Side-chain replacements in an antibody Fv against a PadR family regulator

The target was a PadR family transcriptional regulator from Lactobacillaceae: MIQDISSQILKGILQGIMLLILDQQPEYGYGLGRKLNDYGLVAIPKGTIYPLLTTMEKRGLIEGRIQSSPAGPDRKYYFITAAGITAKNEFTNEWRQLENVVNKLLDKESKK

The starting Fv, numbered sequentially along each chain, was: VH: QITLKESGPTLVKPTQTLTLTCTFSGFSLSLSDIVVSWIRQPPGKALEWLASISYNGEKYYNPSLKSRLTVTKDTSKNQVVLTMTNMDPVDTATYYCARAYEGGYAYWGQGTLVTVSS VL: DIQMTQSPSSLSTSVGDRVTITCRASQDIDELLAWYQQKPGKAPKLLIYDADVLQSGVASRFSGSGSGTDFTFTISSLQPEDVATYFCQQEKTRPLTFGQGTKLEIK

This is the structural model for those sequences.
Amino acid sequence: MIQDISSQILKGILQGIMLLILDQQPEYGYGLGRKLNDYGLVAIPKGTIYPLLTTMEKRGLIEGRIQSSPAGPDRKYYFITAAGITAKNEFTNEWRQLENVVNKLLDKESKK
Amino acid sequence: QITLKESGPTLVKPTQTLTLTCTFSGFSLSLSDIVVSWIRQPPGKALEWLASISYNGEKYYNPSLKSRLTVTKDTSKNQVVLTMTNMDPVDTATYYCARAYEGGYAYWGQGTLVTVSS
Amino acid sequence: DIQMTQSPSSLSTSVGDRVTITCRASQDIDELLAWYQQKPGKAPKLLIYDADVLQSGVASRFSGSGSGTDFTFTISSLQPEDVATYFCQQEKTRPLTFGQGTKLEIK
Repeated sequence: MIQDISSQILKGILQGIMLLILDQQPEYGYGLGRKLNDYGLVAIPKGTIYPLLTTMEKRGLIEGRIQSSPAGPDRKYYFITAAGITAKNEFTNEWRQLENVVNKLLDKESKK
Repeated sequence: QITLKESGPTLVKPTQTLTLTCTFSGFSLSLSDIVVSWIRQPPGKALEWLASISYNGEKYYNPSLKSRLTVTKDTSKNQVVLTMTNMDPVDTATYYCARAYEGGYAYWGQGTLVTVSS
Repeated sequence: DIQMTQSPSSLSTSVGDRVTITCRASQDIDELLAWYQQKPGKAPKLLIYDADVLQSGVASRFSGSGSGTDFTFTISSLQPEDVATYFCQQEKTRPLTFGQGTKLEIK
């Protein structure tokens, strides 16, 4: 259960956030969940993250490869594709537009 | 859709070298994704991880057996080969090749029993 | 090396009963733990990975929980086909290590 952000808001932005993280470096599913938590998106269920990774791979936004780290076992790591970078940039532009609108309205609230 | 199969001798004499081959097959198999771990199970005992070879060719060995193990990959044949030197009767076990996916070993070969005796 | 200790070593119970098996790691392994089922003469079958994620195609009566060092595997209602040995495996660091197993039988 998502305690800090409503499920509706999360559904609209989580793919974009995951693409932003994967553009920095590849990650496996559990590791991606840990990074989301480190950025402050705590308690996102694996039942939300793992199916979304599957969907993103089917849509060609990311590509999975079996790799390992020096310390750990082989795992499916997800790599952002060119299409994924395009989708990330579209998300970024949309977010900046929405942020602008919301911030203008919040500024009017605080001056009341 | 990915299947793995182990092949090699079932009887080996002490001091001999064991060579086992894991062969991958399946529809839409990516040749660059031939990755496997070798895992053995002595009769009635726990599974023991032996070695792994990763997508990028990195190799990892169980430290307790490292001096005896070599793993190699031939992507043109969809094969991974394990070599284990100086076999001893205590090495009698079923040997598996297995492949991770999301987490855990989701794909296993049927296993091959290797008996080490005179 | 991370040692994995299971309890109990064997268990005999009735069809329909709830079965609980535990696994303890000698070090913190986060949630990086898998559970397997193995029937005689067969390769292990992955049931659960990352402590609580059910592998595709696995019946919903199987579940897992835990983090850190203490983990639990549960069969909510035992079926005749569940007679097998069950064991855990830590997925955190090499060498990858397995529990010694729990043999599950029906009375």

All structures were predicted, and every verdict on binding was computed from them rather than measured.

The first mutant combined heavy Tyr101Arg, heavy Gly103Ser and light Asp30Arg. In the starting Fv, the initial reference, the tyrosine hydrogen-bonded to target Lys76, the glycine grazed target Arg75, and the aspartate formed a salt bridge with target Arg34. The mutant was a poorer predicted binder. Its new arginines sat near target Lys76 and Arg34, suggesting charge repulsion, although no replacement was tested alone.

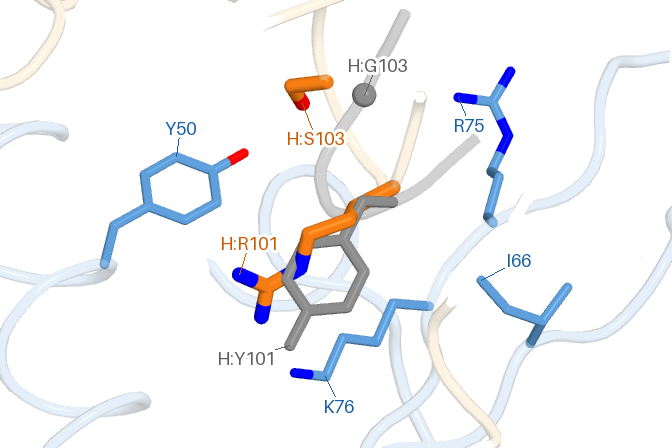
Heavy Tyr101Arg and Gly103Ser are shown with old side chains in gray, new ones in orange, and target Tyr50, Ile66, Arg75 and Lys76 in blue. These views use one predicted model apiece and draw its polar contacts as dashes; the text goes by what most predictions agree on, which may be fewer bonds.

Heavy Tyr60Arg replaced a CDR-H2 ring that rested on target Pro70. By the model, this mutant was more likely to bind, and it became the reference. The arginine formed a salt bridge with target Asp74 and a hydrogen bond to the backbone of target Ser69. Elsewhere, heavy Ser32 engaged the target strand from Gly64 to Ile66, while CDR-H3 lost some contacts. Both the charge pairing and the altered fit may have helped.

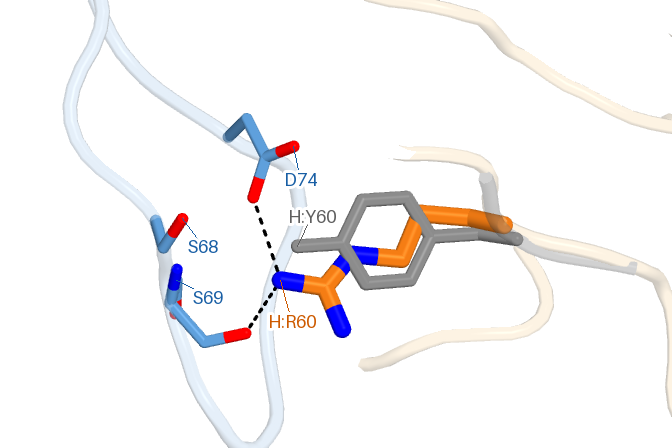
Heavy Tyr60Arg is shown near target Ser68, Ser69 and Asp74, with the old binder laid onto the new pose.

In CDR-H3, heavy Glu102Ile removed a glutamate that lay against target Tyr50 and hydrogen-bonded to target Tyr78. Predicted binding was essentially unchanged, and the reference was kept. Isoleucine retained only the Tyr50 contact, so the hydrogen bond was apparently dispensable or offset by nonpolar packing.

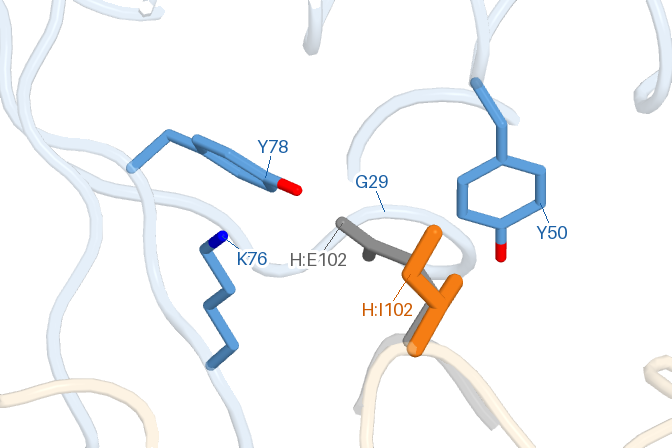
Heavy Glu102Ile is shown with target Tyr50, Lys76 and Tyr78.

Heavy Asp33Phe changed a CDR-H1 residue that formed a salt bridge with target Lys76 but also lay near the like charge of target Glu57. The result was a poorer predicted binder. Phenylalanine still touched the lysine but could not supply an opposite charge, suggesting that the salt bridge outweighed any repulsion from the glutamate.

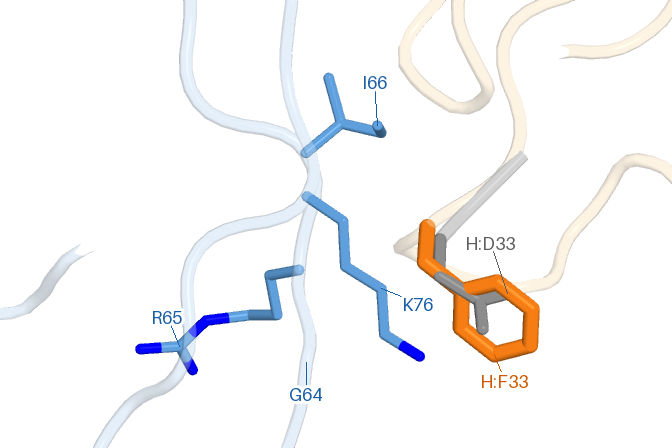
Heavy Asp33Phe appears beside target Gly64, Arg65, Ile66 and Lys76.

Heavy Ser32Asp altered the neighboring serine, which hydrogen-bonded to the target backbone at Gly64 and Ile66 and leaned on target Arg65. The model made this mutant far less likely to bind. Aspartate held no stable contact with the target. A small hydroxyl can donate a hydrogen bond to a backbone carbonyl, whereas a carboxylate cannot, which probably kept the loop from settling against the strand.

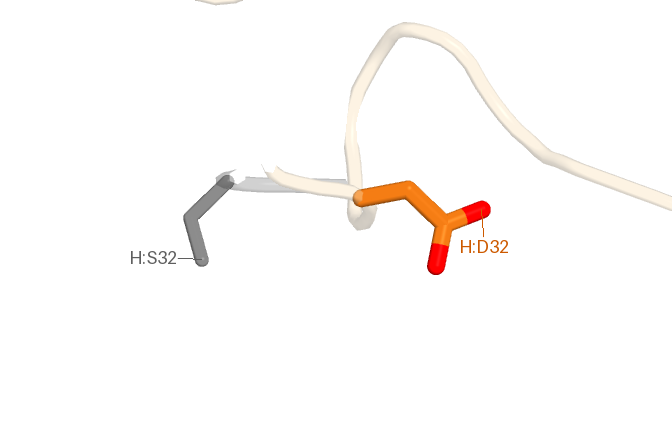
Heavy Ser32Asp is shown with the old binder laid onto the new pose and no target residue near enough to draw.

Light Asp50Met, Val53Leu and Glu91Tyr were made together. The aspartate contacted target Tyr30, Lys46 and Tyr50, the valine touched the same lysine, and the glutamate shared a backbone hydrogen bond with target Arg75. This combination was a poorer predicted binder. Most of those contacts survived, but the hydrogen bond from light position 50 to target Tyr50 disappeared, as did those between light Glu31 and target Tyr30. The larger side chains may jointly have disturbed their neighbors.

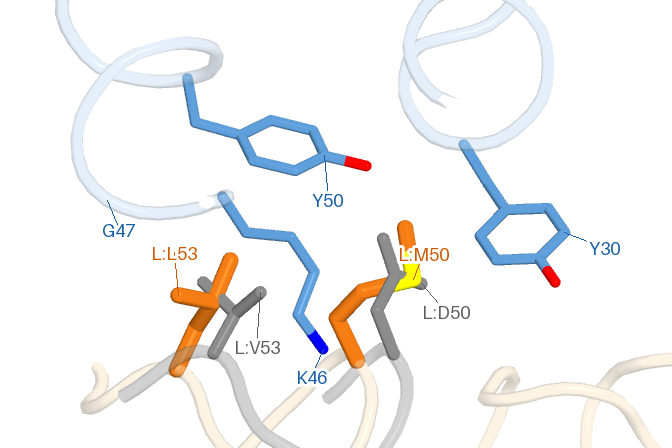
Light Asp50Met and Val53Leu are drawn with target Tyr30, Lys46, Gly47 and Tyr50.

Light Leu32Met exchanged a CDR-L1 leucine that sat against target Tyr30. Binding became less likely, by the model. Methionine kept that contact and also reached target Tyr28, so the contacts did not explain the decline.

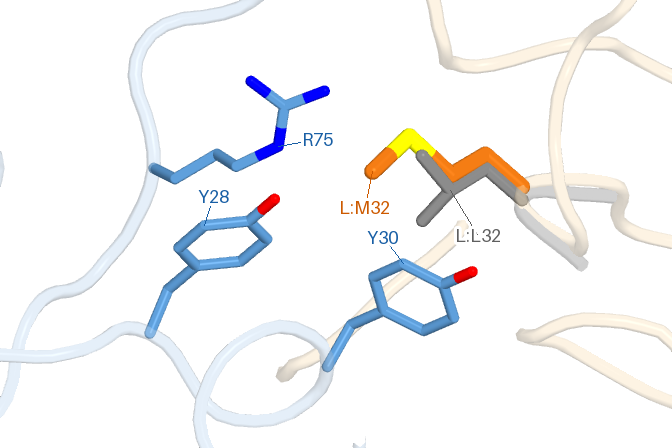
Light Leu32Met is shown with target Tyr28, Tyr30 and Arg75.

Light Asp50Val changed only the CDR-L2 aspartate, which lay among target Tyr30, Lys46 and Tyr50 and hydrogen-bonded to the latter two. This mutant was a better predicted binder and became the reference. Valine packed against target Lys46 and Tyr50 without hydrogen bonds, and light Val53 gained a contact with target Gly47. A compact nonpolar group probably suited the aromatic ring and the lysine's hydrocarbon stem, while avoiding the cost of stripping water from a carboxylate.

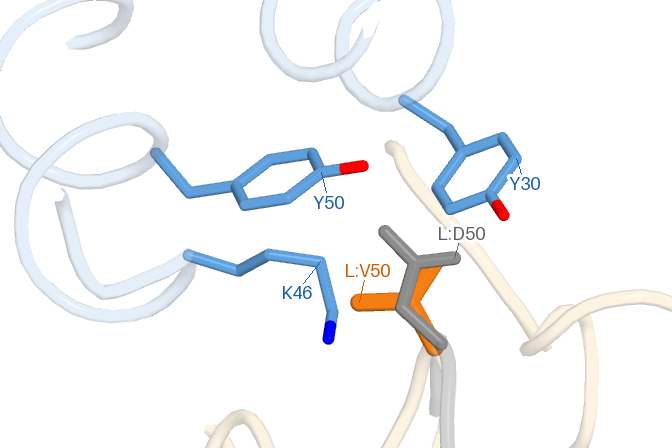
Light Asp50Val is shown with target Tyr30, Lys46 and Tyr50.

The next mutant carried heavy Asp33Leu, Ile34Val and Glu102Gln. The aspartate paired with target Lys76, the isoleucine brushed target Ile66, and the glutamate contacted target Tyr50 and Tyr78. It was a much poorer predicted binder. Valine and glutamine preserved their predecessors' contacts, but leucine moved onto target Gly64 and Arg65, and heavy Ser32 lost its hold on that strand. Losing both the salt bridge and the serine's hydrogen bonds was a plausible cause.

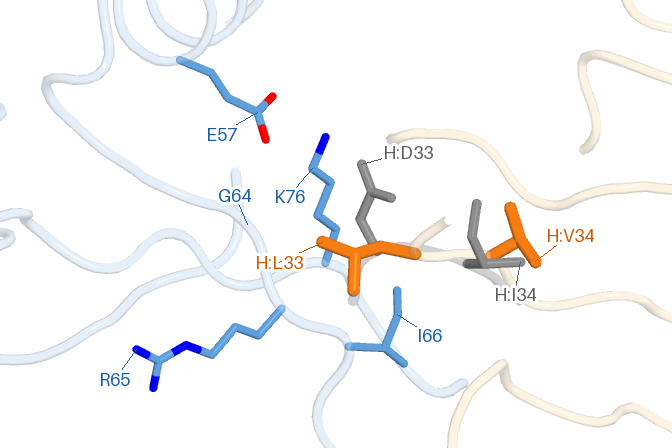
Heavy Asp33Leu and Ile34Val appear with target Glu57, Gly64, Arg65, Ile66 and Lys76.

Heavy Ser54Lys was combined with light Tyr49Arg and Val50Ile. The serine only skimmed target Ile66 and Asp74, the framework tyrosine rested on target Tyr50, and the valine touched target Lys46 and Tyr50. By the model, binding was far less likely. Yet contacts were added: lysine hydrogen-bonded to target Ser68 and isoleucine reached target Tyr30, while arginine still met target Tyr50. The contacts offered no clear explanation, though extra bulk or positive charge may have been costly.

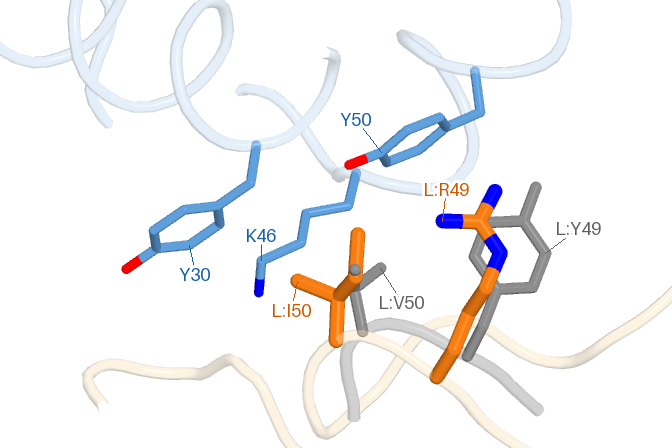
Light Val50Ile and Tyr49Arg are drawn with target Tyr30, Lys46 and Tyr50.

Another mutant joined heavy Tyr101Gln to light Glu31Ile and Tyr49Ile. Heavy Tyr101 now made only glancing contact, light Glu31 hydrogen-bonded to target Tyr30 and paired with target Lys46, and light Tyr49 lay on target Tyr50. A far poorer predicted binder resulted. Light Ile31 touched the same partners without the polar bonds, and the other two new residues had no lasting contact. The lost salt bridge and aromatic packing probably contributed, in unknown shares.

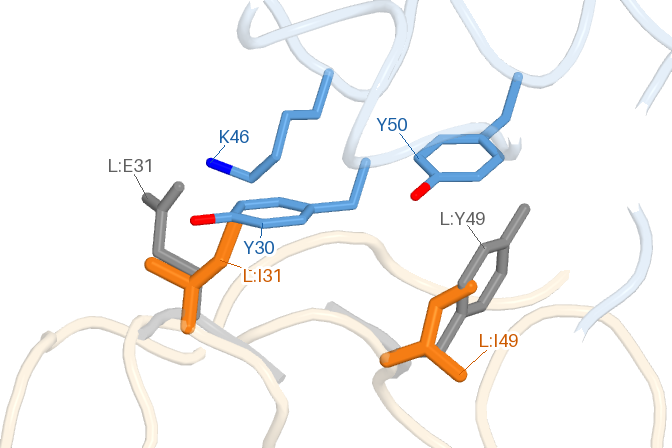
Light Glu31Ile and Tyr49Ile are shown with target Tyr30, Lys46 and Tyr50.

Heavy Ser52Tyr, heavy Tyr101Gly and light Thr93Glu came next. The serine had no consistent partner, the tyrosine grazed target Glu57 and Lys76, and the threonine skirted the target loop from Ala71 to Pro73. This mutant was more likely to bind, by the model, and all three replacements entered the reference. Heavy Tyr52 packed against target Pro73 and Asp74 and hydrogen-bonded to the aspartate's backbone and side chain. Target Asp74 also gained a hydrogen bond from heavy Ser54 but lost its salt bridge with heavy Arg60. The new ring plausibly filled unused space, although its effect was not isolated.

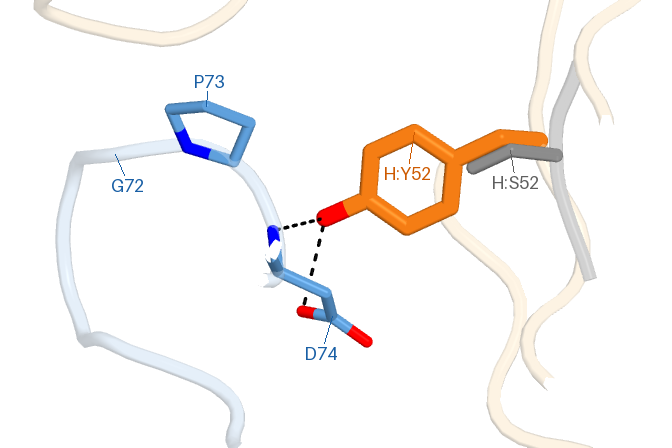
Heavy Ser52Tyr is shown with target Gly72, Pro73 and Asp74.

Light Lys92Trp replaced a CDR-L3 residue linked to target Arg75 by a backbone hydrogen bond. The mutant was a poorer predicted binder. Tryptophan lost that bond and only brushed target Gly72, Pro73 and Arg75, perhaps because its bulk displaced the backbone.

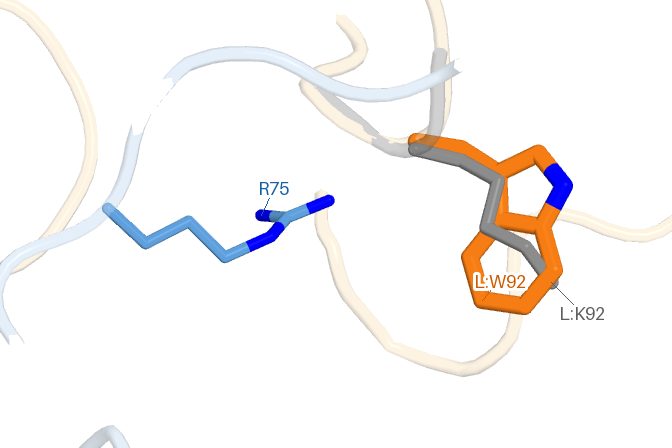
Light Lys92Trp appears beside target Arg75.

Light Tyr49Lys, Glu93Lys and Leu96Tyr were tested together. The tyrosine contacted target Tyr50, the glutamate lay at the edge of the target loop, and the leucine rested on target Pro73. The model rated binding much less likely. It could not place the Fv on the target with confidence, so neither new contacts nor a specific cause could be assigned.

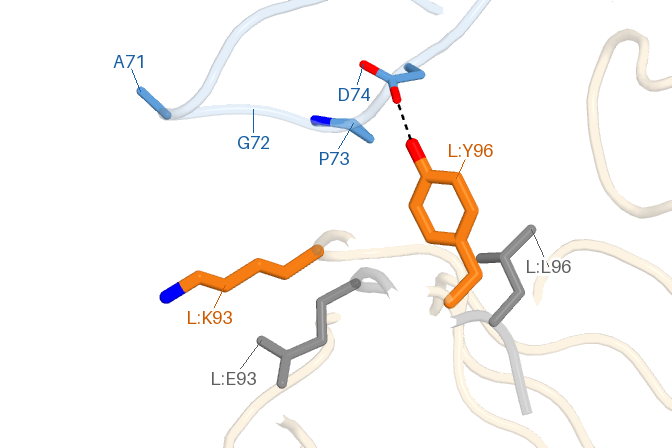
Light Leu96Tyr and Glu93Lys are drawn with target Ala71, Gly72, Pro73 and Asp74.

Light Val50Asp restored the starting residue where valine lay against target Lys46 and Tyr50. This gave a far poorer predicted binder. Aspartate recovered its hydrogen bonds and formed a salt bridge with target Arg75, but heavy Ser32 came away from the target strand. The added polar bonds apparently favored a less suitable overall fit, in keeping with the earlier preference for valine.

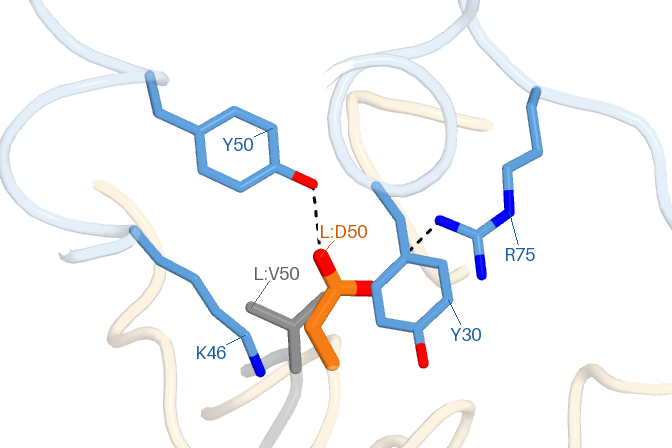
Light Val50Asp is shown with target Tyr30, Lys46, Tyr50 and Arg75.

Light Glu93Thr reverted a residue that lightly touched target Ala71, Gly72 and Pro73. The mutant was about as likely to bind, by the model, and the reference kept its glutamate. Threonine made the same marginal contacts. The earlier gain from three replacements therefore probably came from heavy Ser52Tyr, heavy Tyr101Gly or both.

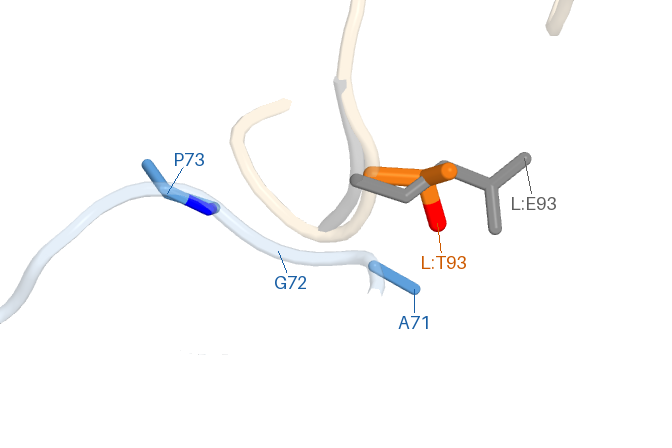
Light Glu93Thr appears with target Ala71, Gly72 and Pro73.

Light Arg94Gln changed an arginine that hydrogen-bonded along the target backbone from Ser69 to Gly72. Binding became far less likely in the model. Glutamine kept the bonds to target Ala71 and Gly72 but lost those to target Ser69 and Pro70. It probably lacked the reach and the multiple donors with which arginine engaged several carbonyls at once.

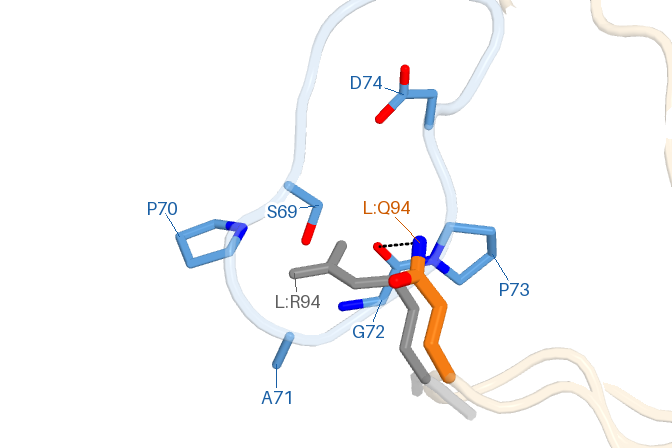
Light Arg94Gln is shown with the target loop from Ser69 to Asp74.

Heavy Ser32Asp was then tried on the current reference, where the serine still held the target strand from Gly64 to Ile66. It was a poorer predicted binder. Aspartate again found no stable partner, and neighboring heavy Asp33 lost its salt bridge with target Lys76, suggesting that the serine helped position this part of CDR-H1.

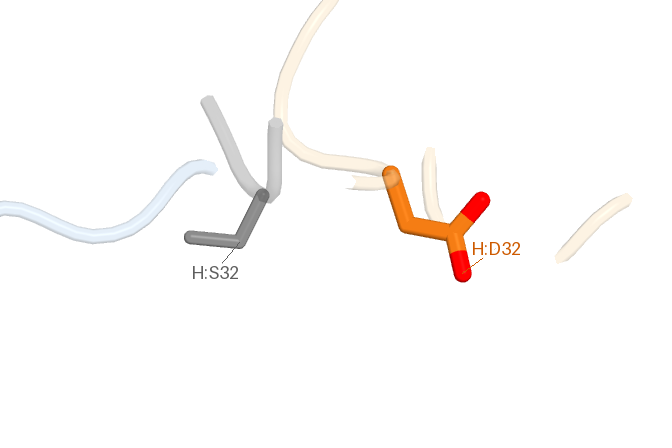
Heavy Ser32Asp is drawn with the old binder superimposed on the new pose and no target residue within drawing range.

The best design carried heavy Ser52Tyr, Tyr60Arg and Tyr101Gly with light Asp50Val and Thr93Glu. It was a far better predicted binder than the starting Fv, and its interface was modelled with confidence.

Its sequence was: VH: QITLKESGPTLVKPTQTLTLTCTFSGFSLSLSDIVVSWIRQPPGKALEWLAYISYNGEKRYNPSLKSRLTVTKDTSKNQVVLTMTNMDPVDTATYYCARAGEGGYAYWGQGTLVTVSS VL: DIQMTQSPSSLSTSVGDRVTITCRASQDIDELLAWYQQKPGKAPKLLIYVADVLQSGVASRFSGSGSGTDFTFTISSLQPEDVATYFCQQEKERPLTFGQGTKLEIK

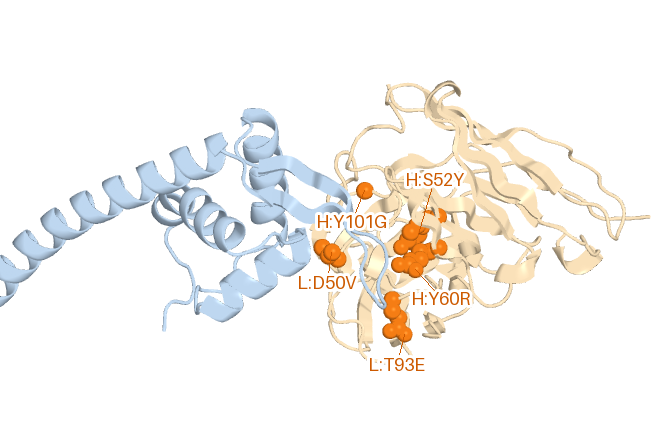
The whole final complex is shown with the target in pale blue, the binder in pale orange, and side chains that differ from the start as orange spheres.

Taken together, the predictions favored a binder that hydrogen-bonded to the target's backbone, with a small serine at heavy 32 against the strand from Gly64 to Ile66 and a long arginine at light 94 along the loop from Ser69 to Gly72. They favored aspartate at heavy 33 opposite target Lys76, compact nonpolar valine at light 50 against target Lys46 and Tyr50, leucine at light 32 on target Tyr30, and lysine over tryptophan at light 92. Combined replacements gave less direct support to tyrosine at heavy 52 beside target Pro73 and Asp74, tyrosine at light 49 on target Tyr50, and glutamate at light 31 opposite target Lys46. Arginine at heavy 60 helped when introduced, although its salt bridge did not persist, and heavy 102 and light 93 each tolerated a change of chemistry. The predictions disfavored aspartate at heavy 32 or light 50 and, less certainly, positive charges facing target Arg34 and Lys76 or added bulk around light 50.